# A nanobody against a PadR-like DNA-binding protein

The surface this nanobody covers is mostly helical, with aromatic and aliphatic side chains lying among acidic ones. It belongs to a PadR-like DNA-binding protein from Halobacteriales, and the sequence used may be just one domain.

Target: MNKLTSFQRDSLWIIAGLSKPNGVTIKDELEAYYDTAIQAGRLYPNLDTLVNKGLARKDKVDGRTNAYILTDHGHRALDARCKWIETYLNGIADE

Starting nanobody: QVQLVESGGGLVQAGGSLRLSCAASGATFRIILMTWFRQAPGKEREFVAAVATGISFTTYLPSVKGRFTISRDNAKNTVYLQMSSLKPEDTAVYYCGGIALGGGLNLKAISYWGQGTQVTVSS

The predicted pose of the binder on its target:
């Protein structure tokens, strides 16, 4: 269940939210959120991990560009994360 | 910086309907879960409903399930709460909240809150 790093989980949410982003688009969104540069050497191995775990897949869009797409397994993983968050929702409102 | 602005509150007779809106602005696509909470005077803030960004996930407080529907319009960065069959016990200030991408491990706080909109249901 907790197989993903925070970086991998954030990347998976970006893929879900943008539908079919390429790696550059994912990098740009993560850099905008974290307000820091993200090296290709960090990004692409982590995206490959999502693909190898069956949470996302790569489709070639043109000769050089891959789109990343949430799989059914990836959708279920994010759903399970939301159900886990749900168990804490009343505690979130606590001052 | 994200801002959440609620609207659509008001006074309604029991059995009536209202639709609340929560418009998000700023760096908005970092929110993974949009939520509604409510707080009646003298009571603790209570979770009402949530909808996820990017996947089909919704959840509801059991006492509102079947009467309230949460939905989202991603193009407008807006989340709605359609409330029907309203009861006097639904009277509260309704708050929109957002849980951000990369949020804390404990989910210790909603990352963003609106200022609230009053819903009053008369008997």
């Amino acid at each position: 269940m907790n197989k993903l790093t925070s970086f991998q989980r954030d990347s998976l949410w970006i893929i879900a939210g943008l539908s079919k982003p390429n790696g550059v688009t994912i990098k740009d969104e993560l850099e905008a959120y974290y307000d820091t540069a993200i090296q290709a050497g960090r990004l692409y191995p982590n995206l490959d991990t999502l693909v190898n775990k069956g949470l996302a897949r790569k489709d070639k869009v043109d000769g050089r560009t891959n789109a990343y797409i949430l799989t059914d397994h990836g959708h279920r993983a994010l759903d399970a994360r939301c159900k886990w968050i749900e168990t804490y929702l009343n505690g979130i409102a606590d001052e | 910086q994200v801002q959440l602005v609620e609207s659509g509150g008001g006074l309604v007779q029991a059995g009536g309907s209202l639709r609340l809106s929560c418009a998000a602005s700023g760096a908005t696509f970092r929110i993974i879960l949009m939520t509604w909470f409510r707080q009646a005077p003298g009571k603790e803030r209570e979770f009402v409903a949530a909808v996820a960004t990017g996947i089909s996930f919704t959840t509801y407080l059991p006492s509102v399930k079947g009467r309230f529907t949460i939905s989202r319009d991603n193009a407008k960065n807006t989340v709605y709460l359609q409330m029907s069959s309203l009861k006097p016990e639904d009277t509260a200030v309704y708050y929109c909240g957002g849980i951000a991408l990369g949020g804390g491990l404990n989910l210790k706080a909603i990352s963003y809150w609106g200022q609230g909109t009053q819903v009053t249901v008369s008997s």

Every structure and change in binding described here comes from a computer model's assessment of predicted interfaces, not from measurement. Numbering runs sequentially along each chain, without an antibody scheme.

The nanobody's CDR1 and CDR3 loops meet the target around W13 and Y33, its CDR2 reaches the stretch from H75 to E86, and its framework covers the target's L89. Each mutant is built on and compared with the template, the best design so far. Swaps are always in the nanobody.

## 1. R30H

R30, in CDR1, rests against the target's Y33. Replacing it with histidine leaves predicted affinity about the same. H30 keeps that contact, suggesting that it does not require arginine's length or charge. The template stays as it is.

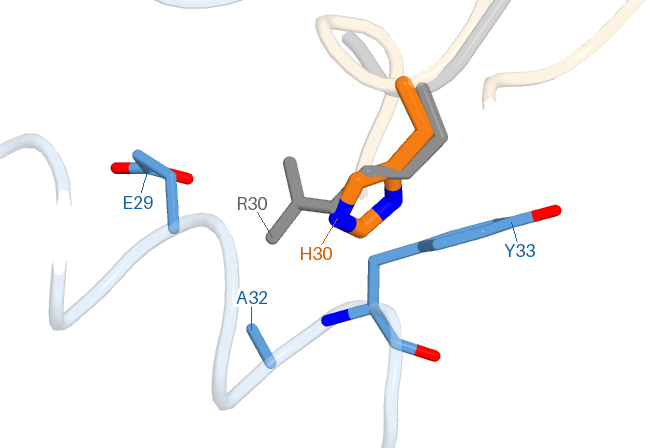
R30H near target E29, A32 and Y33, with the old side chain gray, the new one orange and the target's residues blue. These views use one predicted model apiece and draw its polar contacts as dashes; the description keeps to bonds found in a majority of the models.

## 2. L107V

L107, in CDR3, lies against the target's I92. The calculation is indifferent to valine here. V107 meets the target's W84 and I85 instead, while nanobody L33 loses touch with target C82. One set of nonpolar contacts seems to substitute for another, and the swap is not kept.

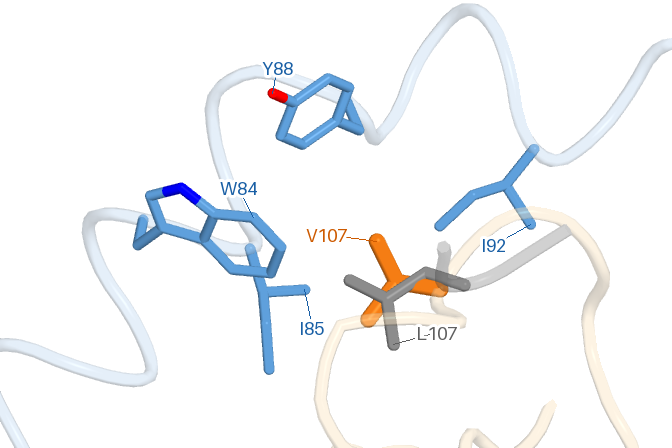
L107V with target W84, I85, Y88 and I92.

## 3. F57L+L101R

F57, in CDR2, contacts the target's C82 and K83. L101, in CDR3, nestles among target D10, W13, I14 and Y33, and its backbone hydrogen-bonds to Y33. The pair is strongly disfavored by the calculation and is dropped.

The model cannot place this mutant reliably, so there are no new contacts to read. Losing an aromatic ring or pushing a charge into a largely nonpolar site could each be costly, but the two cannot be separated here.

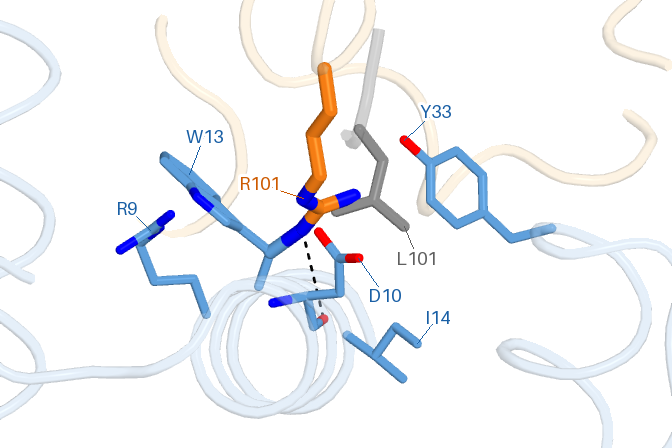
L101R with target R9, D10, W13, I14 and Y33.

## 4. L101V+L107M

This mutant shortens L101, in its site beside the target's W13, and puts a flexible methionine in place of L107, next to target I92. Predicted affinity holds steady, and the template is unchanged.

V101 retains the contact with target D10 and the backbone hydrogen bond to Y33, but no longer reaches W13 or I14. M107 only grazes I92. These leucines may matter less than their contacts imply.

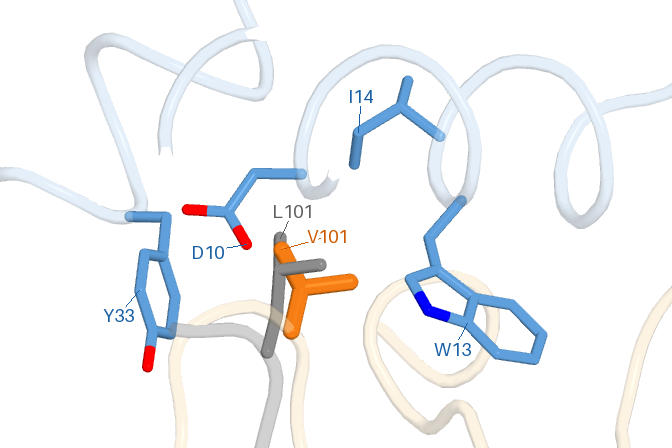
L101V with target D10, W13, I14 and Y33.

## 5. T59V

T59, in CDR2, touches the target's E86 and hydrogen-bonds to it. Valine is computed to be unfavorable, so threonine stays.

V59 still touches E86, but the hydrogen bond is gone. Valine has nearly threonine's shape, with a methyl replacing the hydroxyl, so the likely cost is leaving the carboxylate without its polar partner.

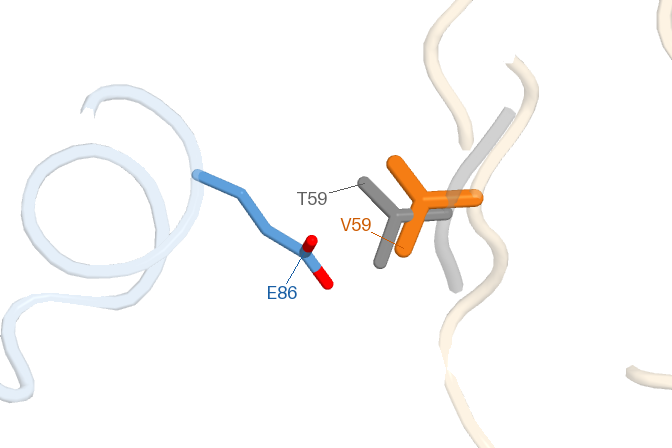
T59V with target E86.

## 6. T53V

T53, also in CDR2, only brushes the target's W13. Here the same exchange makes no appreciable difference to predicted affinity and is not adopted. V53 lightly touches target W13 and G17. Unlike T59, this threonine has no hydrogen bond with the target to lose, which probably explains the tolerance.

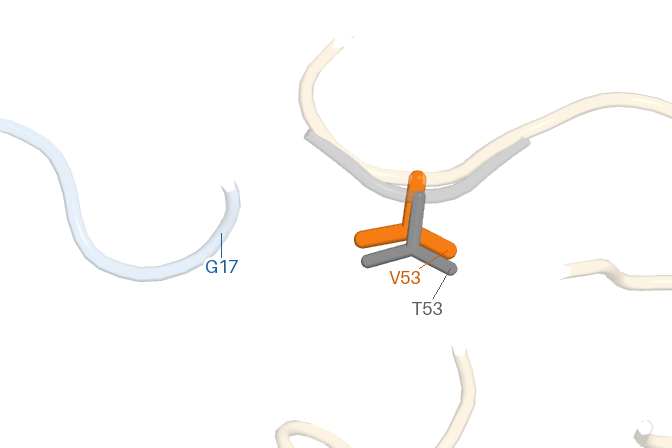
T53V with target G17.

## 7. S56T+G102R

S56 in CDR2 and G102 in CDR3 make backbone hydrogen bonds to the target's H75 and D10, respectively. Changing both is computed to be neutral, and neither swap is kept.

Both bonds disappear. T56 skims target D79, and R102 leans on target Y34. New contact may offset what is lost, though the individual effects are unknown.

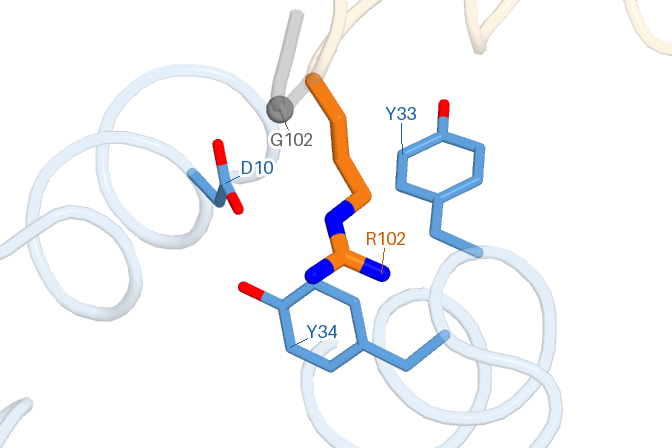
G102R with target D10, Y33 and Y34.

## 8. L105F

L105, in CDR3, makes glancing contact with the target's W84. Phenylalanine is neither favored nor disfavored by the calculation, so leucine remains. The ring settles against target R81 and W84, and the contacts do not explain why this fuller fit brings no gain.

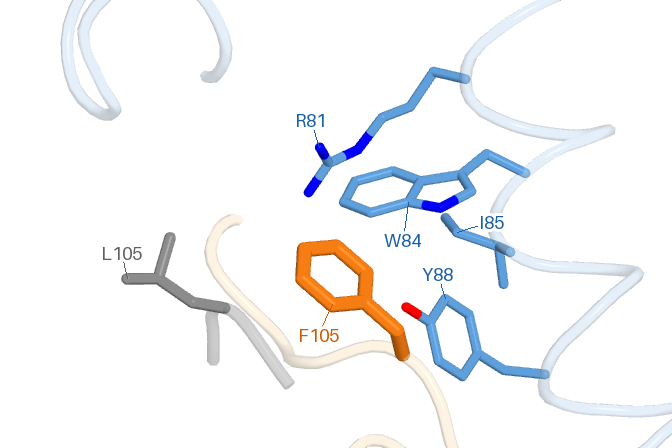
L105F with target R81, W84, I85 and Y88, the old binder overlaid on the new pose.

## 9. L33W

L33, in CDR1, sits against the target's C82 and I85. With tryptophan there, predicted affinity decreases, and the swap is rejected. No dependable binding pose emerges. A plausible reading is that the bulky indole does not fit a space suited to leucine.

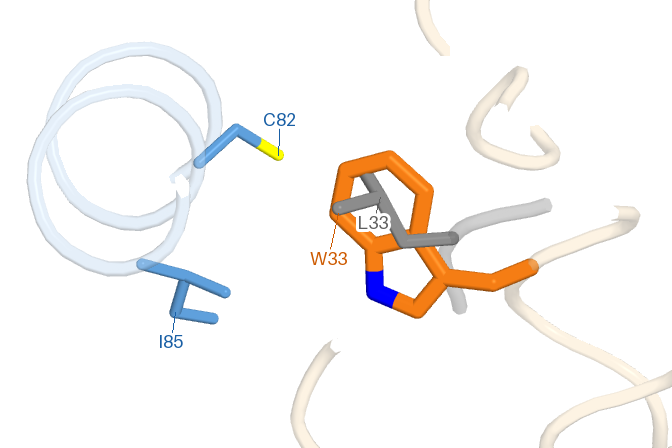
L33W with target C82 and I85.

## 10. L107M

Methionine now replaces L107, the neighbor of the target's I92, on its own. The computed result is essentially level with the template, which is retained. M107 keeps the I92 contact. Together with the valine result, this suggests that the position accepts various aliphatic side chains.

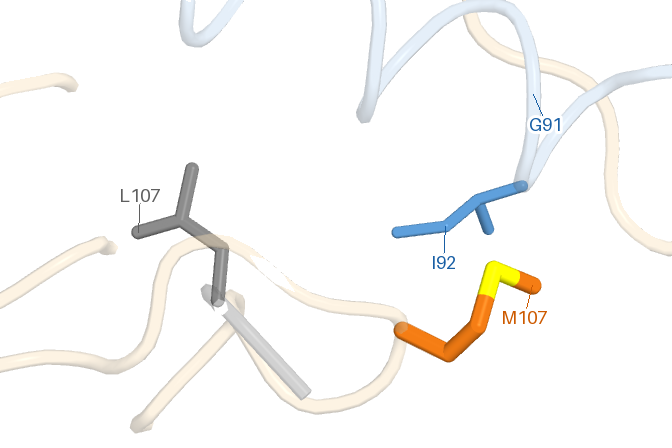
L107M with target G91 and I92, the old binder overlaid on the new pose.

## 11. L101G

Glycine removes the whole side chain that L101 sets against the target's D10, W13, I14 and Y33. Predicted affinity is about unchanged, and the template keeps leucine.

Only the backbone hydrogen bond to Y33 survives at this position, and nanobody L33 again loses target C82. Leucine, valine and glycine all preserve that bond, so the main chain may matter more here than the side chain.

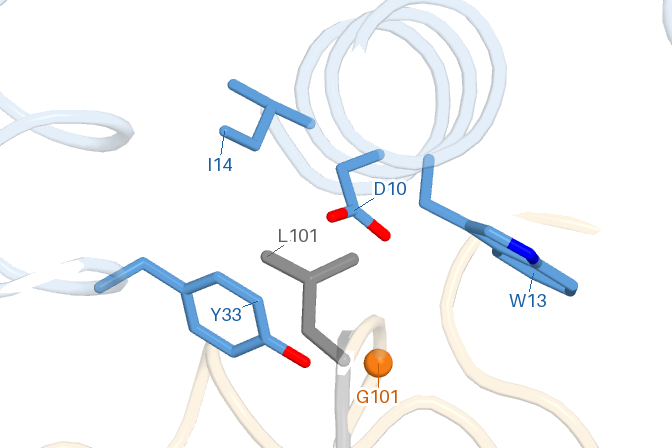
L101G with target D10, W13, I14 and Y33.

## 12. K108I

K108, in CDR3, has no consistent contact with the target. Isoleucine is favored by the calculation, and this mutant becomes the template.

I108 lies against the target's W84, I85 and I92. Burying a lysine's charge on such a nonpolar patch would be costly, whereas isoleucine can shield it from water. That added burial is the likely benefit.

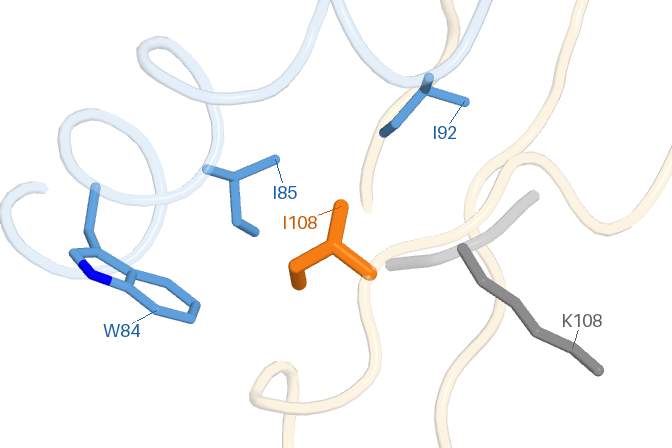
K108I with target W84, I85 and I92, the old binder overlaid on the new pose.

## 13. R30H+F57W

In the new template, R30 touches the target's A32 and Y33, while F57 touches target C82 and K83. Predicted affinity increases with the pair, and both swaps are carried forward.

H30 keeps only Y33. W57 keeps C82 and trades K83 for E86, its broader ring perhaps covering the helix better. R30H alone was neutral on the earlier template, which hints at F57W as the source, but F57W is never tested alone.

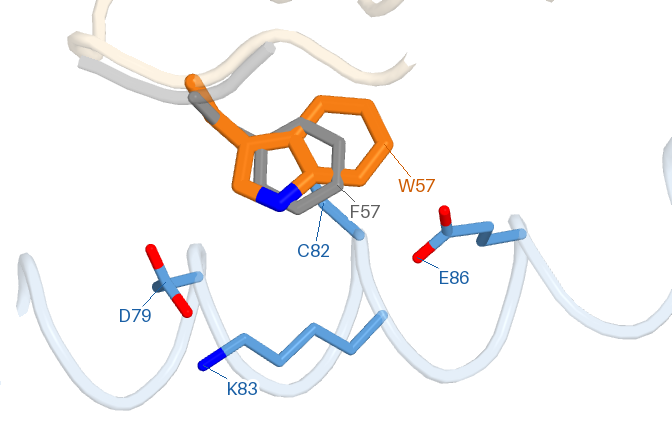
F57W with target D79, C82, K83 and E86.

## 14. F29H

F29, in CDR1, rests against the target's E29. Histidine is computed to be favorable and joins the template.

H29 stays against E29, now hydrogen-bonds to it, and also reaches target L18. An imidazole keeps a flat ring while offering a donor that phenylalanine lacks. As at nanobody position 59, a target glutamate appears to prefer a polar partner.

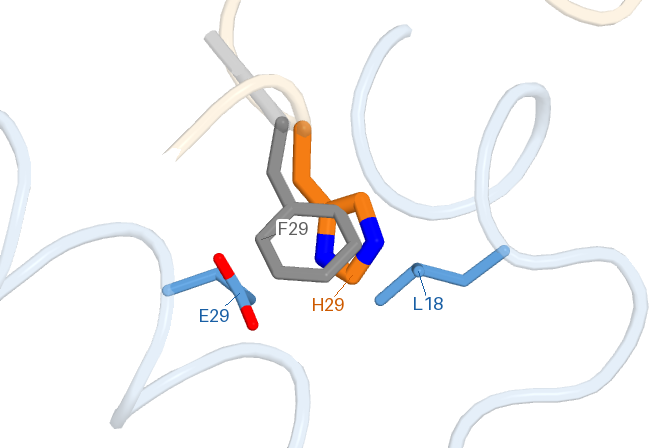
F29H with target L18 and E29.

## 15. L33I+T53L

L33 now contacts the target's I85, while T53 skirts target W13, A16 and G17. The calculation finds little to choose between this mutant and the template, so neither swap is taken up.

I33 touches target C82 and I85, and L53 just brushes W13. Elsewhere, nanobody H30 gains contact with target A32 and a hydrogen bond to the backbone of E29, and nanobody G104 makes a backbone hydrogen bond to target R81. Why these additions yield no predicted gain is unclear.

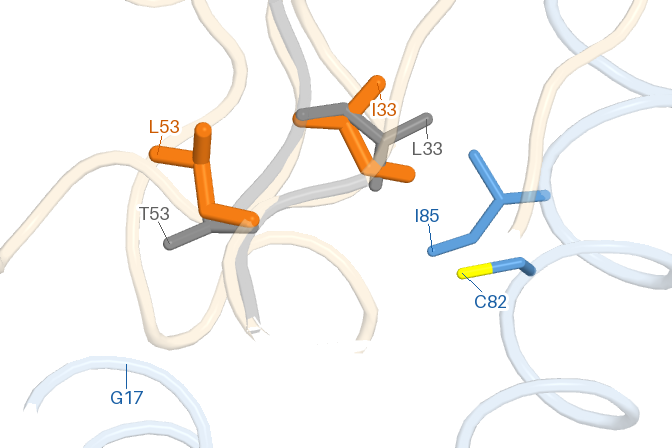
L33I+T53L with target G17, C82 and I85.

## 16. G54W

G54, in CDR2, lies just within reach of the target's A16, G17 and H75. Tryptophan is disfavored by the calculation and is discarded.

W54 does press against target W13, A16 and G17. However, nanobody H29 loses its packing with target L18 and E29, and nanobody A100 loses target Y33. The large ring probably wedges the neighboring loops away from the surface.

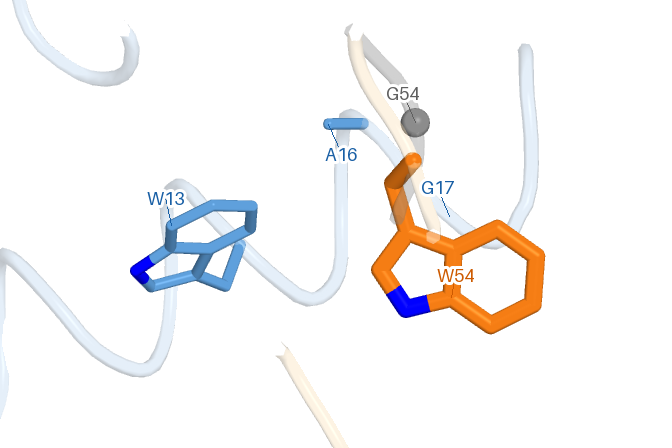
G54W with target W13, A16 and G17.

## What this target wants from a binder

The best design is mutant 14, carrying F29H+R30H+F57W+K108I. Its predicted affinity is far higher than the starting nanobody's, and its interface is modelled with confidence.

Final nanobody: QVQLVESGGGLVQAGGSLRLSCAASGATHHIILMTWFRQAPGKEREFVAAVATGISWTTYLPSVKGRFTISRDNAKNTVYLQMSSLKPEDTAVYYCGGIALGGGLNLIAISYWGQGTQVTVSS

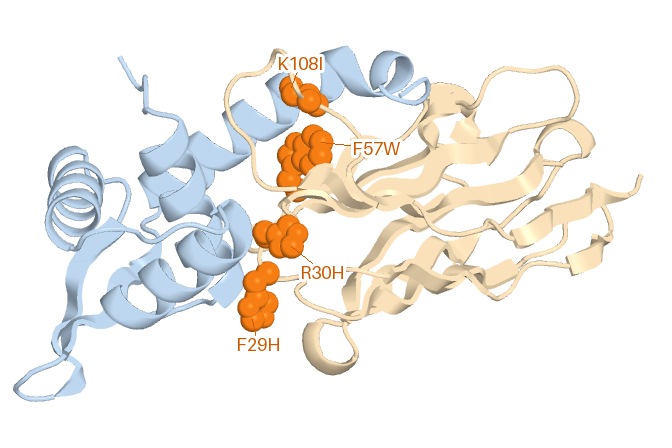
The final complex, with the target pale blue, the binder pale orange and side chains that differ from the start shown as orange spheres.

The predictions favor nonpolar cover for the target's I85, Y88, L89 and I92. An aliphatic residue at nanobody position 108 is the clearest gain there, alongside L33, F37, F47 and I110. They also favor hydrogen-bonding side chains opposite the glutamates: nanobody H29 for target E29, and T59 for target E86. Tryptophan at nanobody position 57, against target C82 and E86, is favored in combination with H30.

Around the target's W13 and Y33, nanobody I32 and I55 supply nonpolar contacts, although neither is varied, and position 101 supplies a backbone hydrogen bond even without a side chain. Positions 30, 53, 105 and 107 tolerate the alternatives tried.

The predictions argue against tryptophan at nanobody positions 33 or 54, against removing the hydroxyl at 59, and against combining F57L with L101R. Extra contact alone is a poor guide: the favored designs match the chemistry of the target surface without displacing the loops around it.